Substitutions in a minibinder against a PepSY-like protein

The target is a putative beta-lactamase-inhibitor-like PepSY-like domain-containing protein from Bacteroidota.

Target sequence: MKKNILSLLAVASLIFSTSSCNSDDSDSPEVIVEITELPEQSRTFLETNFNGFLVNRVTKDISSIDEYYEIFINNGITIDFNQTGEWTEVDGNGQSIPTGFIDEDIVNYTSMNFPSFPIENIDKKLYGYDVDLTNNTELRFDTSGNYIGLGN

Starting binder: QDQQMYQQLSKAQRKLFEQLTLTQQLLYWKLLQALQQAAKQGDPEQQQLVQKMLAKLEKVAERNAAQRRQRRERKEERKRGRRRRQ

The two are predicted to dock like this:
């Protein structure tokens, strides 16, 4: 009981420290690293889903749990990975992104209901996924790919 | 399971929860469970500690929401002016 609270305090301290450094602010200990430092699953993800794109740089931010690695593609797309190399966000930064890694139910829902506005951003959440379209429409999906609501 | 968790949140809690990152959402959920446990056991010191941590996470959510608005504004500026992020 007390041990559970102490464990939560330790995790919370780490999270509160890292969350203060996850913005455009340059006080984060972000460093440029070689692509070979990425976990194997991150490199496989890039080869599978971004084959034909050039990686401009890779950064590591040990203060960010969910954005530990960030990949900057030459066309402006960014990919965030956690420390174990699982993707957490793919951001088109004003353009559409490849959708091969996205649950097909999500891709089908957006293409059927918003055919003129492809997916620009996808962000993993505990309930599932937040998806932004190129017209700034924000959609929420559960972990099974079912639509659960609009964002704002 | 995740859907059950989300549905148990109040409307205000959902709006806050949606602004958190994945790991922050997990922490928020675990803190809510710890608060319920502390209340059942009649432990006001643990209740106060968990409530303090929840309040900090609410501040994190507000900061994330502000950053998200900033990023959206910069994306709209780029569409108009064709400028890269500074």

However plausible they seem, the structures and binding effects described here are predictions, not measurements.

What does Q67S, in the binder's fourth helix, do to the starting design? The modelled interaction stays about the same. Gln67 only grazes the target's Asn22 and Ser23, and the shorter serine has no lasting contact, so there is probably little to lose. The starting design remains the parent, the best design so far, on which the next trial is built.

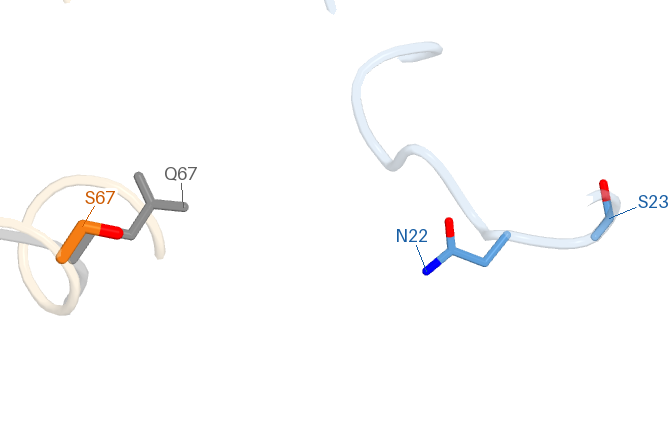
Q67S near target Asn22 and Ser23, with the old side chain in gray, the new one in orange and target residues in blue. Only one of the repeated predictions is pictured each time, with dashes for its possible hydrogen bonds; a bond that most other predictions lack is treated as absent in the text.

How does Q46I, earlier in the same helix, compare? It makes little difference to the modelled interaction and is not kept. Gln46 rests against the target's helical Ile5, while isoleucine also reaches Lys2 and Leu6. Elsewhere some contacts appear, but binder Thr23 and Leu27 leave target Ile15, so gains and losses may cancel.

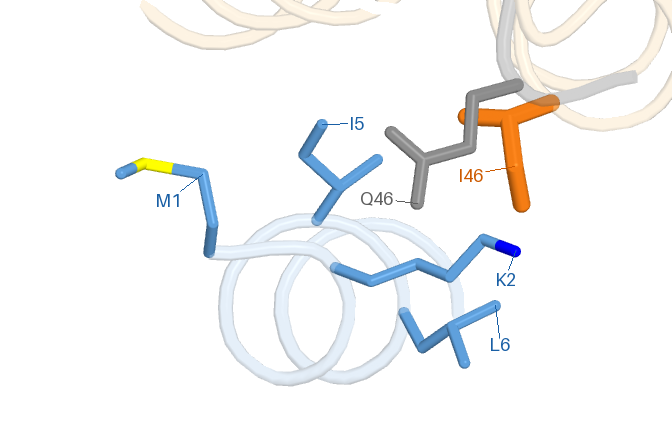
Q46I beside target Lys2, Ile5 and Leu6.

What follows from L31D in the third helix together with Q46K? The modelled interaction gets far weaker, with no reliable placement of the binder, and the parent stands. Binder Leu31 lies at the edge of target Leu8, and Gln46 against target Ile5. Putting charges beside these hydrophobic residues is plausibly costly, though the trial cannot separate the two substitutions.

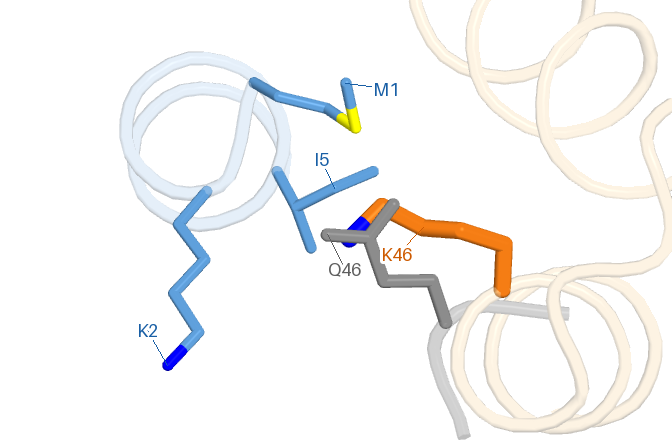
Q46K overlaid on the parent's pose, near target Met1, Lys2 and Ile5.

Suppose T21Y, in the loop before the third helix, joins T23M within that helix: what happens? The result is a much weaker modelled interaction and no dependable pose, so neither is kept. Both threonines hydrogen-bond to the target's loop residue Asp66, and Thr23 also touches target Ile15 and Ile65. Small hydroxyl side chains suit a nearby carboxylate, and bulkier ones may not fit.

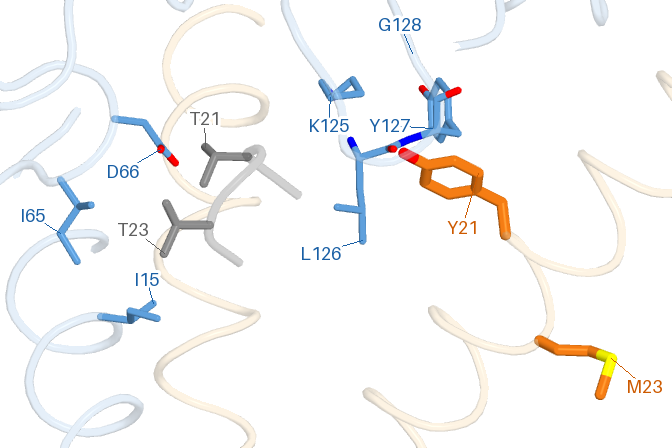
T21Y and T23M overlaid on the parent's pose, near target Ile15, Ile65 and Asp66.

What about D43E in a loop, with R71K in the fourth helix? The modelled interaction gets stronger, and this variant becomes the parent. Neither Asp43 nor Glu43 holds a steady contact, and nor does Arg71. Lys71, however, forms a salt bridge with target Asp91 and a hydrogen bond to Asn93. These bonds offer a likely explanation, although neither substitution is tested alone.

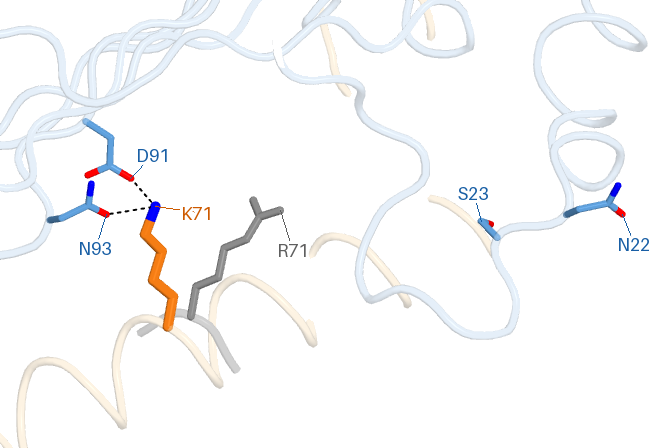
R71K with target Asp91 and Asn93.

How do R68L and E76D, both in the fourth helix, affect this parent? They weaken the modelled interaction and are dropped. Arg68 forms salt bridges with the target's strand residues Asp132 and Glu138, whereas uncharged leucine finds no steady partner. Glu76 hydrogen-bonds to target Asn136, which the shorter aspartate hardly reaches. Either loss could contribute.

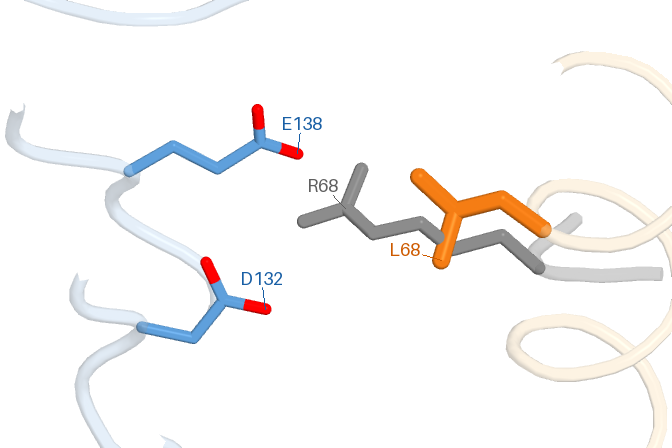
R68L with target Asp132 and Glu138.

What is the effect of E18D in the second helix? The modelled interaction gets weaker, so Glu18 stays. Both acids make a backbone hydrogen bond to target Lys125 and a salt bridge with Arg140, but only glutamate also lies against the target's Tyr127 and Arg140. That lost packing need not be the cause: holding the same salt bridge with a shorter side chain might instead strain the local fit.

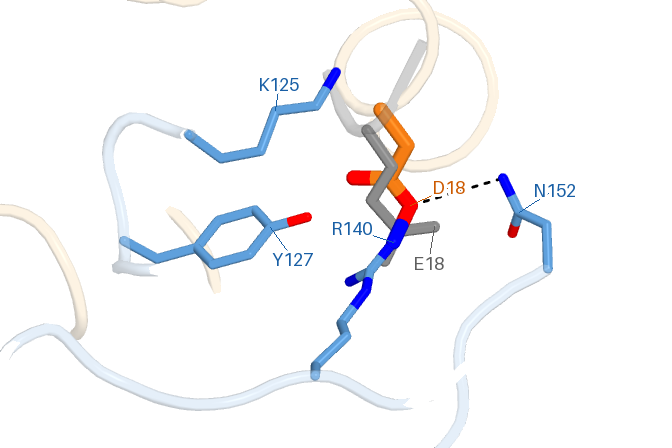
E18D among target Lys125, Tyr127 and Arg140.

How does the binder fare with F17Y in the second helix and L27E in the third? Its modelled interaction weakens, and the parent is retained. Phe17 contacts both Leu126 and Tyr127 in a target loop; tyrosine keeps only Tyr127, and binder Met5 loses Leu126 too. Position 27 shifts from target Ala12 and Phe16 to Val11 and Ile15. Both substitutions add polarity at hydrophobic surfaces, a possible cost that cannot be assigned to either one.

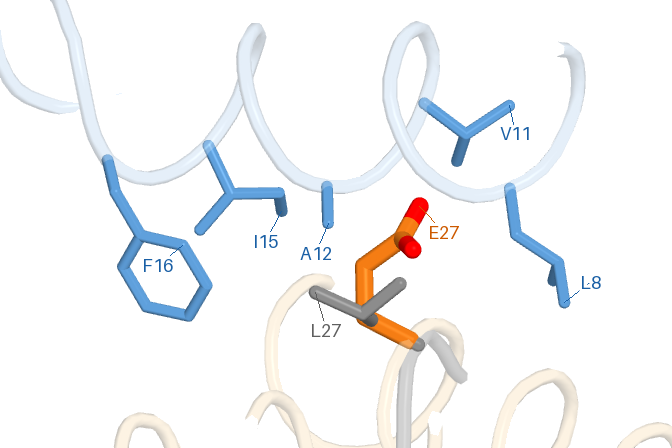
L27E beside target Val11, Ala12, Ile15 and Phe16.

Does K30L in the third helix change anything? The modelled interaction is essentially unchanged, and Lys30 stays. Either side chain rests on target Leu8, suggesting that the hydrocarbon stretch of lysine already supplies what leucine offers.

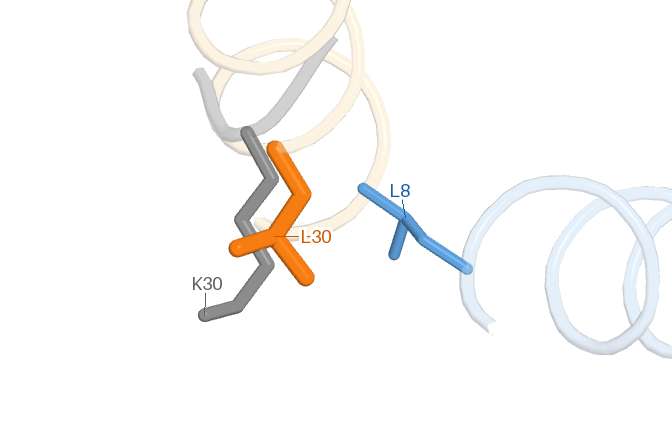
K30L next to target Leu8.

What happens when T23M is paired with Q25Y, also in the third helix? The modelled interaction becomes far weaker, leaving no trustworthy pose, and both are discarded. In the parent, Thr23 bonds to target Asp66, while Gln25 lies along target Lys125 and Leu126 and hydrogen-bonds to the latter's backbone. Methionine lacks the hydroxyl and tyrosine the amide, so two neighbouring anchors may be disturbed at once.

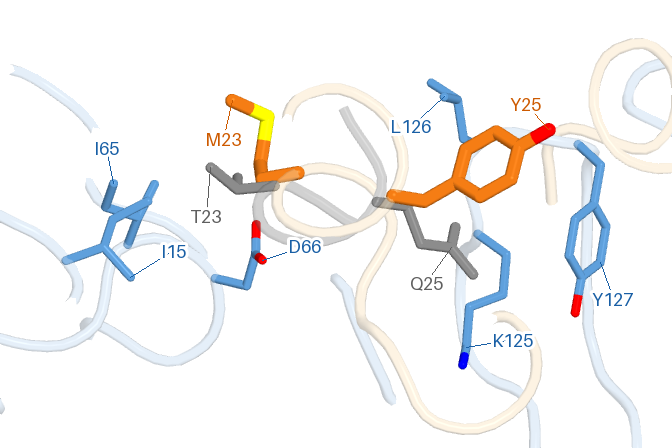
T23M and Q25Y overlaid on the parent's pose, near target Asp66, Lys125 and Leu126.

And Y6H in the first helix with Q25D? Again the modelled interaction is much weaker, the binder cannot be placed with confidence, and the parent stands. Binder Tyr6 normally leans on target Tyr127, and histidine offers a smaller, more polar ring. Aspartate at 25 is shorter than glutamine and has no side-chain hydrogen-bond donor. Both variants that replace Gln25 fare badly, which suggests that it matters without isolating it.

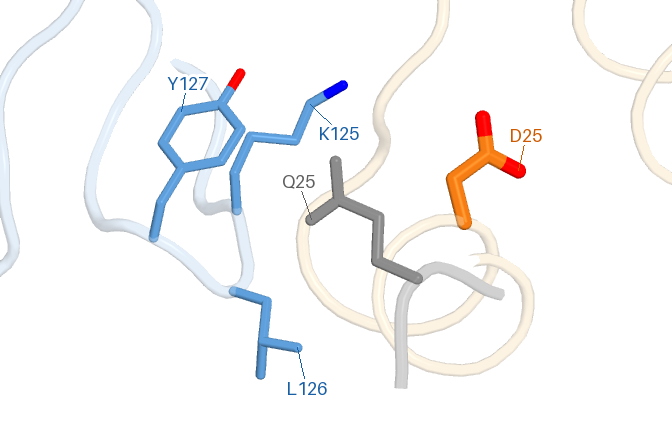
Q25D overlaid on the parent's pose, near target Lys125, Leu126 and Tyr127.

What does T23S do on its own? It strengthens the modelled interaction and is carried forward. Serine preserves threonine's contact with target Ile65 and its side-chain and backbone hydrogen bonds to Asp66. Among other shifts, binder Gln24 meets target Ile15 and binder Glu43 forms a salt bridge with target Lys2. The local contacts do not explain the gain, but removing a methyl while keeping the hydroxyl may let the binder settle differently.

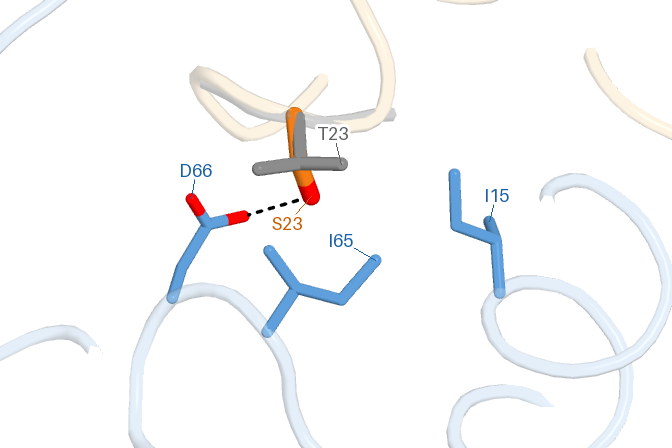
T23S with target Ile15, Ile65 and Asp66.

Where do W29V in the third helix and R68K in the fourth lead? The modelled interaction gets stronger, and both enter the parent. Tryptophan and valine alike only brush target Leu126. Arg68 has by now slipped to marginal contact with target Asp132 and Glu138, and lysine restores salt bridges to both. Together with the leucine variant, this suggests that a well-placed positive charge helps here, though W29V may share the credit.

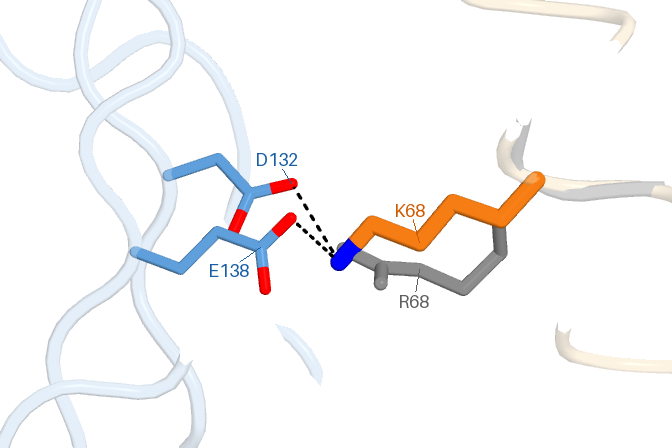
R68K with target Asp132 and Glu138.

What comes of combining E18I with L27Q? The modelled interaction holds roughly level, and the parent is unchanged. Ile18 gives up the salt bridge to target Arg140 but still lies against it and Tyr127, and keeps the backbone bond to Lys125. Gln27 retains target Ile15 while losing Ala12. The salt bridge therefore looks dispensable, at least in this pairing.

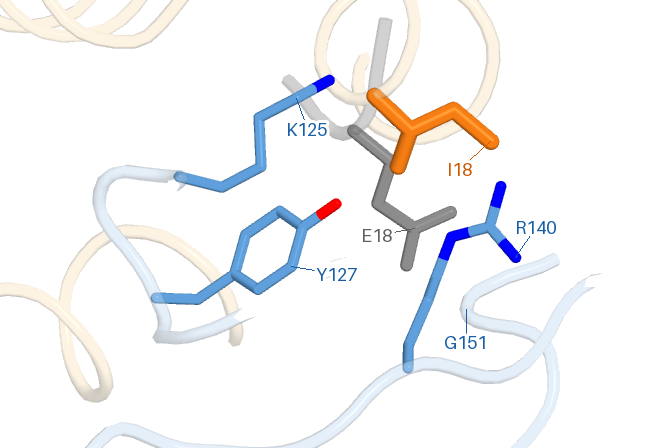
E18I among target Lys125, Tyr127 and Arg140.

How does F17Y behave alongside L20K, in the loop after the second helix? The modelled interaction weakens sharply, no reliable pose emerges, and the pair is dropped. In the parent, Phe17 covers target Leu126 and Tyr127, and the backbone of Leu20 bonds to target Lys125. Lysine could make that bond too, but might unsettle the loop or repel Lys125. F17Y appears in two weaker variants, though never alone.

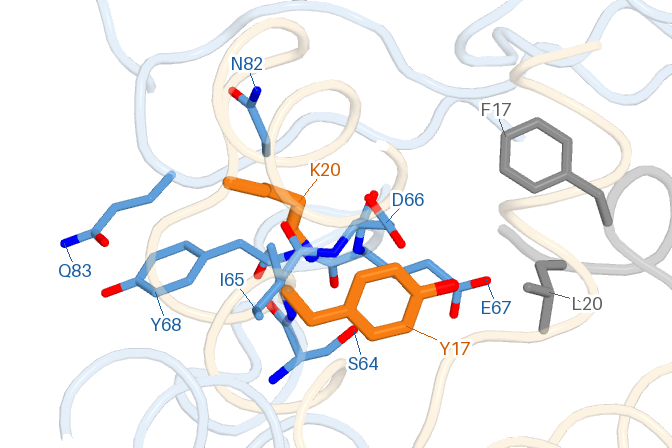
F17Y and L20K overlaid on the parent's pose, with target residues including Ile65, Asp66 and Glu67.

What do Q41I in the third helix and L49Q in the fourth bring? There is no appreciable change in the modelled interaction, and neither is adopted. Position 41 has no persistent contact before or after. Leu49 touches target Leu9 and glutamine does not, so that contact seems to contribute little.

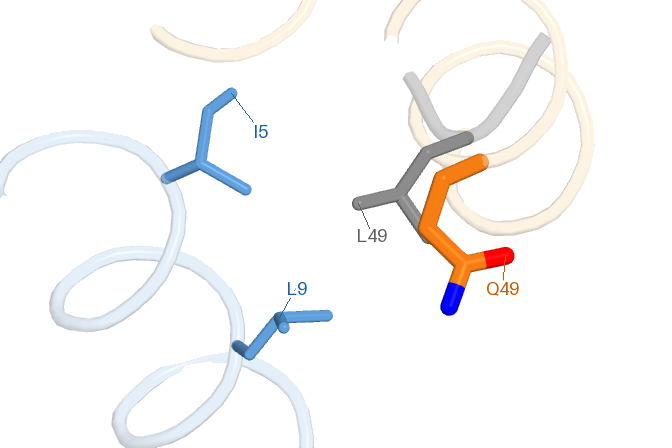
L49Q near target Ile5 and Leu9.

What is the result of E18S with Q46I? The modelled interaction remains about as strong, and the parent stays. Ser18 keeps the backbone bond to target Lys125 and trades glutamate's packing and salt bridge for a hydrogen bond to Arg140. Ile46 sits against target Ile5, which Gln46 now only skims. Since serine also lacks the packing, that loss alone is unlikely to explain the earlier aspartate result.

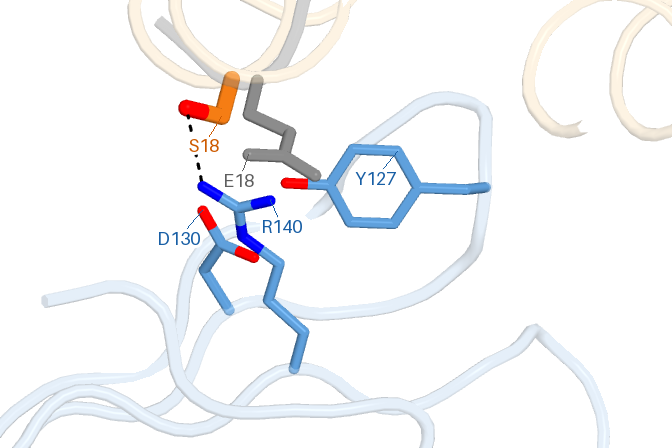
E18S with target Tyr127, Asp130 and Arg140.

The best design overall comes from the W29V and R68K trial and also carries T23S, D43E and R71K. Its modelled interaction is far stronger than that of the starting design, and its interface is predicted with confidence.

Final binder: QDQQMYQQLSKAQRKLFEQLTLSQQLLYVKLLQALQQAAKQGEPEQQQLVQKMLAKLEKVAERNAAQKRQKRERKEERKRGRRRRQ

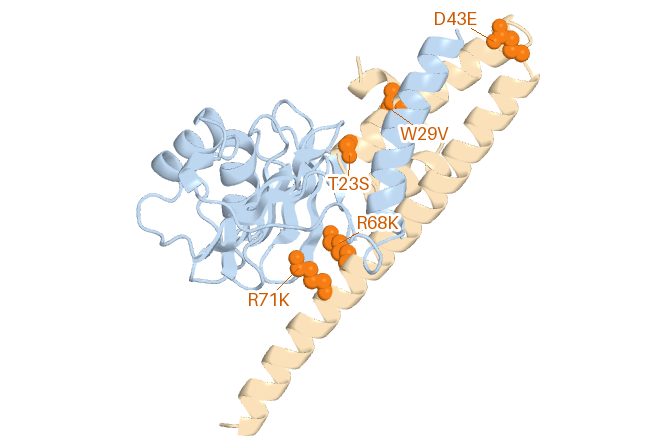
The final complex, with the target in pale blue, the binder in pale orange and side chains that differ from the start as orange spheres.

Against this target, the predictions favor a close fit around its Asp66 and its Lys125 to Tyr127 segment. Binder position 23 does best with a small hydroxyl side chain, serine ahead of threonine. Thr21, the amide of Gln25, Leu20 and the rings of Tyr6 and Phe17 look worth keeping, although the evidence comes from paired substitutions. Bulk at 21, 23 or 25, and charge at 20 or 25, accompany large predicted losses. Position 18 keeps its backbone bond with varied side chains, accepting glutamate, isoleucine or serine, while aspartate is disfavored.

Along the binder's fourth helix, the predictions favor lysines at 68 and 71, facing the target's acidic Asp132, Glu138 and Asp91, with binder Glu76 long enough to reach target Asn136. Against the target's hydrophobic helix, extra hydrophobicity at binder positions 30 or 46 brings no predicted gain, and glutamine is tolerated at 27 and 49. Acids at 27 or 31 and lysine at 46 occur only in pairs with weaker modelled interactions and are best avoided.